# Side-chain replacements in a nanobody against a HicB family antitoxin

The target is a HicB family antitoxin from a type II toxin-antitoxin system of Vagococcus, possibly a single domain of it. The binding site combines a helix bearing acidic and hydrophobic side chains with neighbouring strands and a loop.

Target sequence: MKKIYPAVFSEEEAGGYYIQFPDLEGNGTQGDTLEEGLDFASDYLGIVLSDLVEHNESLPKPSNIKDISVKDDEFVTLIEVDLSEYIQDNRLSRTNTNIPVWLKTRAEKQGINFSKLLTEALMNKLEV

Starting nanobody: QVQLVETGGGLVQAGGSLRLSCAASGNNLKHAIMGWYRQAPGKQRELVAAIKYTGTTNYADSVQGRFTISRDNAKNAVYLQMNSLTPEDTAVYFCNARHPYFGLSRAKLDYWGQGTQVTVSS

Here is the predicted structure of the unmutated complex.
């Protein structure tokens, strides 16, 4: 479950970075170096998004990076996280369902992974 | 989301040693500050020792030189080696994990264990 959101890095006078996400609630994070800042930003993103999922909320839509205005001491970059590393109850559960035989037969003949397809469809429907 | 489980408490004679362990479960502790707090009956909970993911440590003055905190990031575990124990160290000891992030009111900033009793007899 890869998620990508833009983050604004503000350069601090003493060095380091203050990092905020336009699309997320909270006051963000900071890092002493760019490398630490990127790592903390990814972890912050995972924590915030997983909390929304666990409270049965939809995820905010990521802003387009081109629509984010920055100051002279700021830049914007994309932060990636694997949300599956953050969801506490990511256990698989068996679900039985009925689909038309002709559809099942065609899907099996093409080697379609039913569990993966169902998971993706549910995530899209729930906006997560 | 995060669960912390303390072990290693018990009864020990003054001058003795104990090693507390805290096992953490959950995927969101990689940058957490881990620590041990203690609470004696009728007193407020106080910091004993804290350790950053980098290994940097901080100790209460009352335990400096006697207690050692350590962490194993691969095992998601934190330890407290307690030497030269005195009856004043008698308390319930709690493991804590705290994120170094701002304004996460709903995505909890702190996680606490259930506590483990340490009793030092004279």

Each structure and effect described here is computed, not measured. Numbering is sequential along each chain and follows no antibody scheme. Every mutant is made from, and compared with, the best nanobody so far, called the working design.

Initially, the nanobody's CDR3 lays Tyr101 against the target helix and Phe102 against the adjoining loop and strands, with CDR1 and CDR2 alongside.

## H31Y/A107N

H31Y/A107N is predicted to be deleterious. In the starting nanobody, His31 of CDR1 lies against target Asp39, Phe40 and Asp43, hydrogen bonding to the last, while Ala107 of CDR3 touches target Asp51. The mutant cannot be placed reliably, so any crowding by the larger side chains is conjecture.

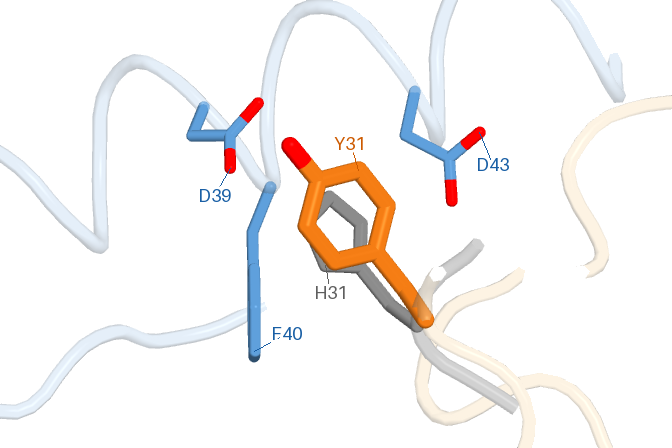
H31Y overlaid on the earlier design's pose, with the old side chain gray, the new one orange and target Asp39, Phe40 and Asp43 blue. Only one of the repeated predictions is pictured each time, with dashes for its possible hydrogen bonds; the description keeps to bonds found in a majority of the models.

## A107L/D110E

A107L/D110E comes out ahead in the prediction and becomes the working design. Whereas alanine touches target Asp51, leucine reaches target Ile47 and Val48, plausibly better partners for a nonpolar side chain. Position 110 makes no lasting contact with either residue, but its contribution cannot be separated. Binder Phe102 loses its backbone hydrogen bond to target Asn27.

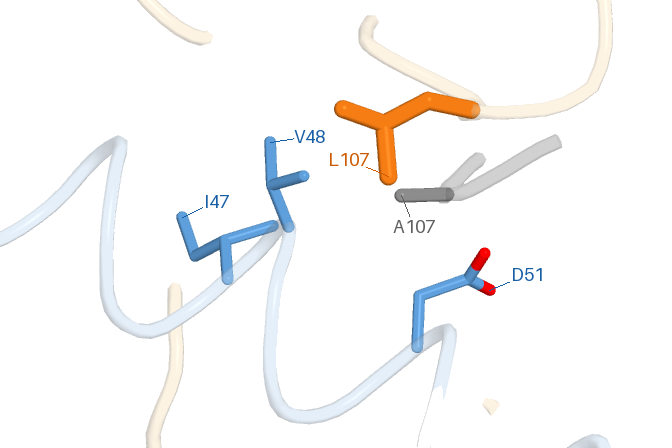
A107L with target Ile47, Val48 and Asp51.

## R98E/H99Y

R98E/H99Y underperforms in silico and is dropped. Within CDR3, position 98 stays clear of the target despite its reversed charge, and Tyr99 rests on target Ile47 just as histidine does. The contacts do not explain the decline.

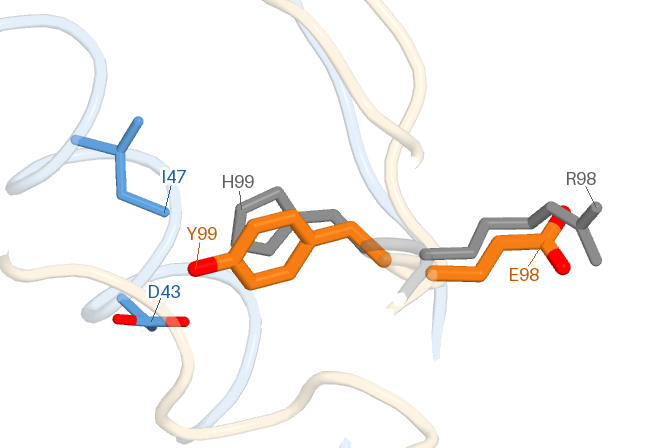
R98E/H99Y with target Asp43 and Ile47.

## Y53H/L104I

Y53H/L104I is predicted to be neutral, and the working design stands. Histidine preserves the contact between CDR2 position 53 and target Phe40. In CDR3, Leu104 only grazes target Glu25 and Gly26, whereas isoleucine settles against target Gly26 and Tyr44. Ring replaces ring and one aliphatic chain another, which may explain the tolerance.

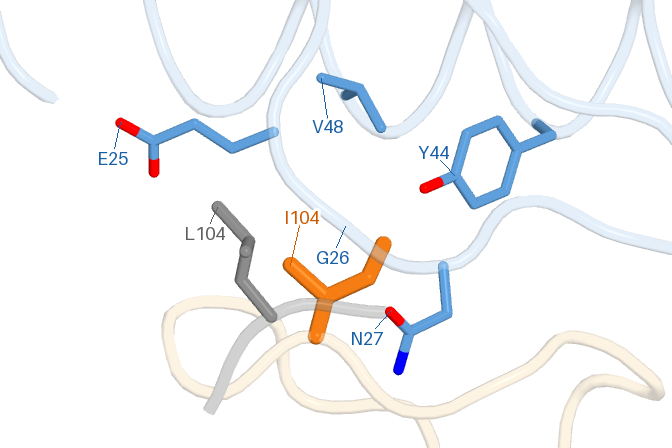
L104I with target Glu25, Gly26, Asn27, Tyr44 and Val48.

## N28L/H31Y/Y101S/F102M

N28L/H31Y/Y101S/F102M is predicted to impair binding. In the working design, Tyr101 contacts target Thr29, Phe40, Asp43, Tyr44 and Ile47, and Phe102 covers target Tyr18 and Asn27 through Gln30. Binder His31 hydrogen bonds to target Asp39 and Asp43, while binder Asn28 brushes target Ile47. The mutant has no dependable pose. Losing both CDR3 rings is a likely cause, though the CDR1 replacements may contribute.

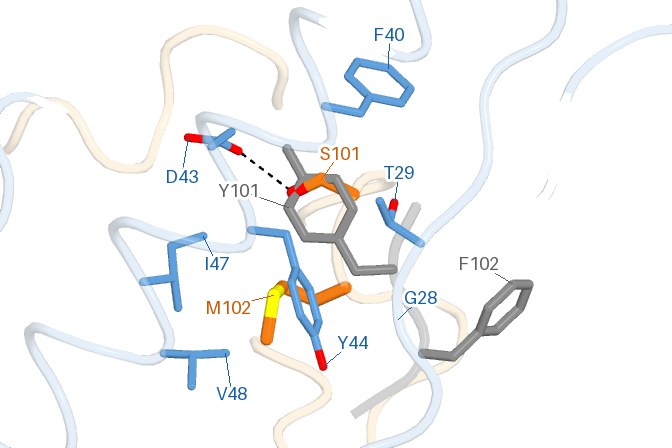
Y101S/F102M with target Gly28, Thr29, Phe40, Asp43, Tyr44, Ile47 and Val48.

## Y53F/G103I

Y53F/G103I comes out behind in the prediction. Beforehand, binder Tyr53 leans on target Phe40, and binder Gly103 skims target Gly26 and Asn27. Afterwards, the model finds no convincing arrangement. A branched side chain may fit poorly where glycine passes the target loop, but the lost tyrosine hydroxyl could also matter.

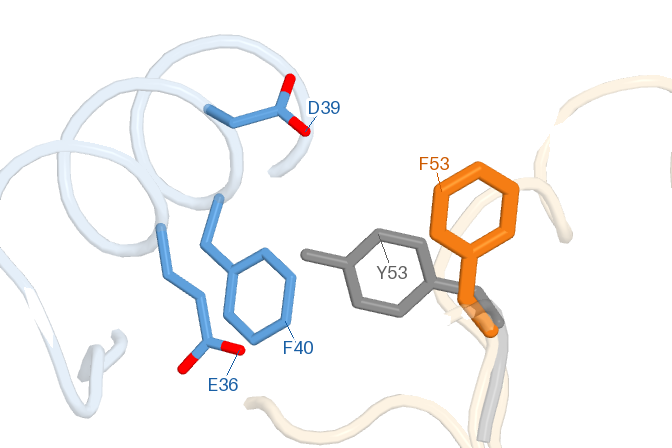
Y53F with target Glu36, Asp39 and Phe40.

## R98E/H99Y/Y101F/K108G

R98E/H99Y/Y101F/K108G outperforms the working design in silico by a wide margin and takes its place. Phe101 keeps the tyrosine's packing but cannot hydrogen bond to target Asp43. Tyr99 now makes that bond, and extends beyond histidine's contact with target Ile47 to target Phe40 and Asp43. Positions 98 and 108 remain off the interface.

In CDR1, binder Lys30 gains a salt bridge to target Glu85, and both it and binder Asn27 meet target Tyr86. Binder His31 and Tyr53 leave target Phe40. Since R98E/H99Y alone underperforms, the gain appears to require Y101F, K108G or both.

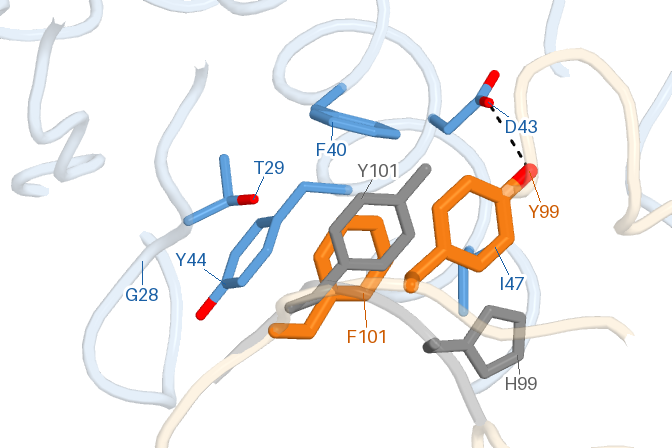
H99Y/Y101F with target Gly28, Thr29, Phe40, Asp43, Tyr44 and Ile47.

## G55E/F101Y

G55E/F101Y is predicted to be strongly deleterious. Tyr101 regains its hydrogen bond to target Asp43, and binder His31 and Tyr53 return to target Phe40, but CDR1 loses the Lys30 salt bridge and its packing on target Tyr86. Position 55 in CDR2 makes no persistent contact before or after, although added negative charge may be unwelcome near this acidic site.

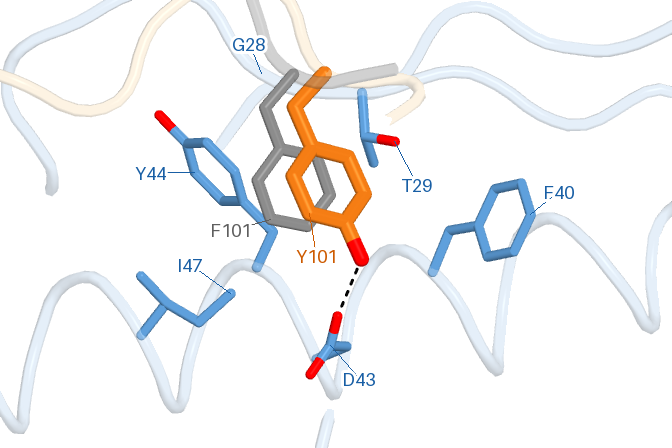
F101Y with target Gly28, Thr29, Phe40, Asp43, Tyr44 and Ile47.

## T54D/F101Y

T54D/F101Y likewise falls far behind in the prediction. Tyr101 bonds to target Asp43 but no longer reaches target Ile47, and CDR1 again lets go of target Tyr86 and the salt bridge. Neither threonine nor aspartate at binder position 54 engages the target, so any charge penalty would be indirect.

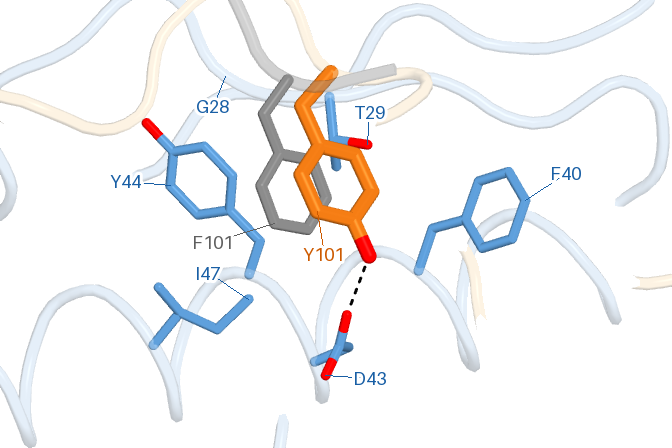
F101Y beside target Thr29, Phe40, Asp43, Tyr44 and Ile47.

## T54D/Y99H/F101Y/G108K

T54D/Y99H/F101Y/G108K is predicted to be very harmful. Of the tyrosine's contacts, His99 retains only target Ile47, and the bond to target Asp43 passes to Tyr101. Positions 54 and 108 stay out of contact. New hydrogen bonds, from binder His31 to target Asp39 and binder Tyr53 to target Glu36, apparently fail to offset the losses, which again include the Lys30 salt bridge.

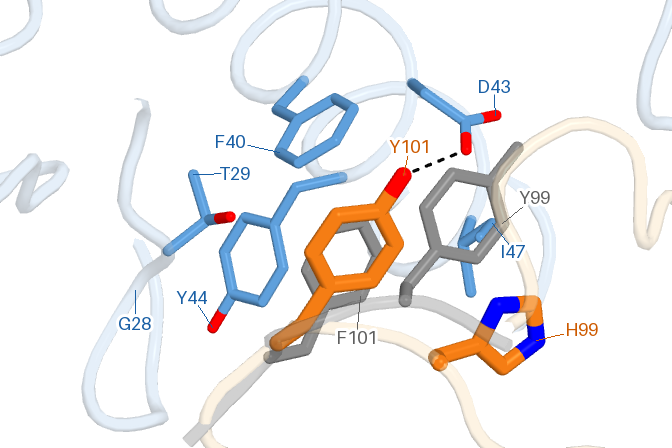
Y99H/F101Y with target Thr29, Phe40, Asp43, Tyr44 and Ile47.

## Y99T/F101Y

Y99T/F101Y underperforms in silico. Threonine, probably too short, keeps none of Tyr99's contacts with the target helix, while Tyr101 packs as phenylalanine does and bonds to target Asp43. Binder Lys30 trades target Glu85 for a salt bridge with target Asp39. The decline is smaller than for the other F101Y mutants so far, for no clear structural reason.

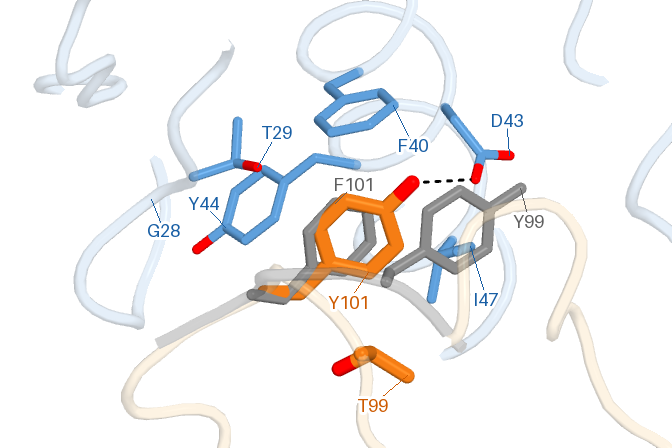
Y99T/F101Y with target Thr29, Phe40, Asp43, Tyr44 and Ile47.

## N27I/N28F

N27I/N28F is predicted to impair binding severely. In the working design's CDR1, Asn27 sits against target Glu85 and Tyr86 and hydrogen bonds to the backbone of target Ile87, while Asn28 touches target Ile47. The mutant yields no trustworthy pose. Its hydrophobic side chains cannot form hydrogen bonds, suggesting that this edge prefers small polar residues.

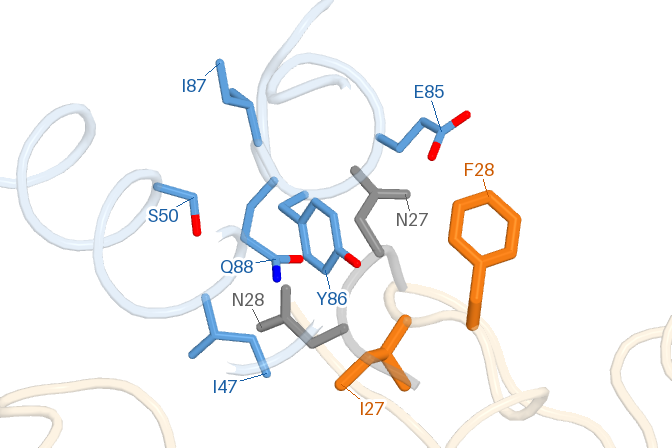
N27I/N28F overlaid on the earlier design's pose, with target Ile47, Ser50, Glu85, Tyr86, Ile87 and Gln88.

## Y99H/F101Y

A large deficit in the prediction follows Y99H/F101Y. His99 scarcely reaches target Ile47, Tyr101 takes over the bond to target Asp43, and binder Lys30 leaves target Glu85 and Tyr86. Because Glu98 and Gly108 remain, those replacements seem insufficient by themselves, and the residues at 99 and 101 appear to matter to the working design's advantage.

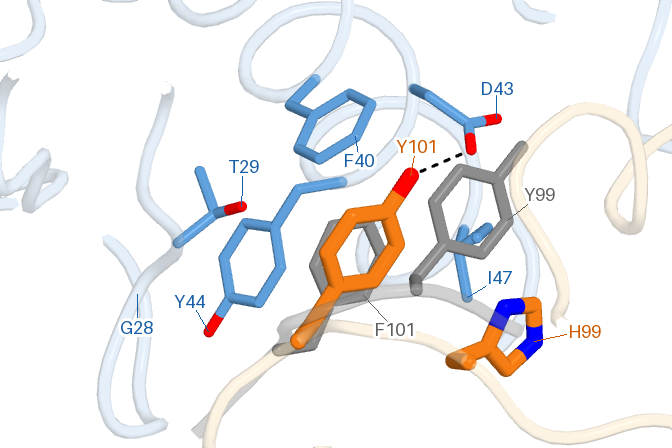
Y99H/F101Y beside target Gly28, Thr29, Phe40, Asp43, Tyr44 and Ile47.

## Y53W/F101H

Y53W/F101H is predicted to be highly deleterious, and the pose shifts. Trp53 lies on target Phe40, whereas tyrosine only brushes target Asp39. His101 keeps target Phe40 and forms a backbone hydrogen bond with target Thr29, but abandons target Asp43, Tyr44 and Ile47. A smaller, more polar ring probably fills this hydrophobic patch poorly, though the bulky tryptophan may also displace the nanobody.

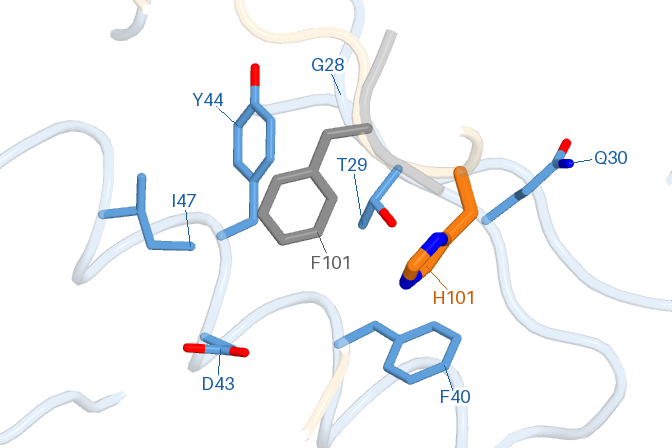
F101H with target Thr29, Gln30, Phe40, Asp43, Tyr44 and Ile47.

## A32M/F101Y

A32M/F101Y is predicted to improve binding and becomes the working design. Tyr101 retains the ring's packing and bonds to target Asp43. In CDR1, Asn28 also gains a hydrogen bond to target Asp43, and His31 bonds to target Asp39 and meets target Phe40. The Lys30 salt bridge disappears, so it is evidently dispensable.

Binder Ala32 grazes target Asp43, whereas methionine makes no stable contact. Given how the other F101Y mutants fare, Met32 may help indirectly by shaping the loops, but it is never tested alone.

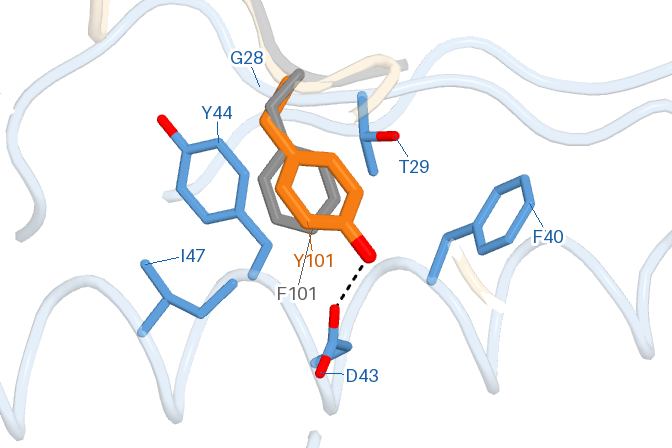
F101Y against target Gly28, Thr29, Phe40, Asp43, Tyr44 and Ile47.

## The resulting design and the preferences of the site

The best design carries A32M/R98E/H99Y/A107L/K108G/D110E, with Tyr101 restored. It far outperforms the starting nanobody in silico, and its interface is modelled with confidence.

Final nanobody: QVQLVETGGGLVQAGGSLRLSCAASGNNLKHMIMGWYRQAPGKQRELVAAIKYTGTTNYADSVQGRFTISRDNAKNAVYLQMNSLTPEDTAVYFCNAEYPYFGLSRLGLEYWGQGTQVTVSS

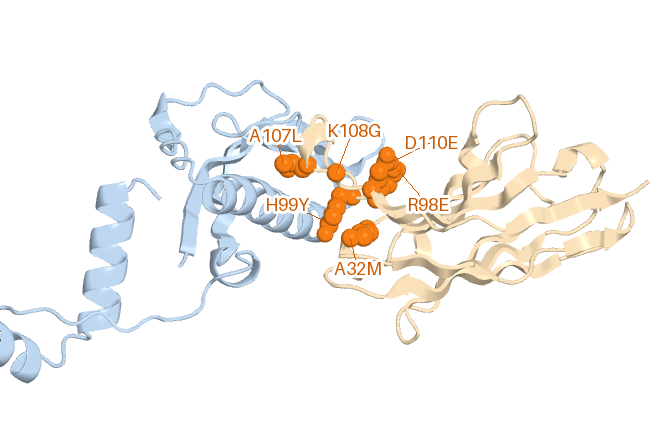
The final complex, with the target pale blue, the binder pale orange and side chains that differ from the start as orange spheres.

The predictions favor an aromatic CDR3 core. Position 101 suits phenylalanine or tyrosine, depending on its neighbours, against target Phe40, Tyr44 and Ile47. Phe102 covers target Tyr18 and pairs its backbone with target Asn27 and Gly28. Tyrosine at 99 lies on target Ile47 and appears helpful only in combination. Aliphatic side chains suit 104, near target Tyr44 and Val48, and 107, which ends up against target Asp51.

Around this core, the models favor hydrogen bond donors and positive charges facing the target's acids. Binder Asn28 and His31 bond to target Asp43 and Asp39 respectively, binder Lys52 pairs with target Asp32 and Glu36, and binder Arg106 with target Glu25 and Asp51.

Although each is tested only alongside other replacements, the predictions argue against serine or histidine at 101, methionine at 102, isoleucine at 103, tyrosine at 31, hydrophobic residues at 27 and 28, and acids at 54 or 55.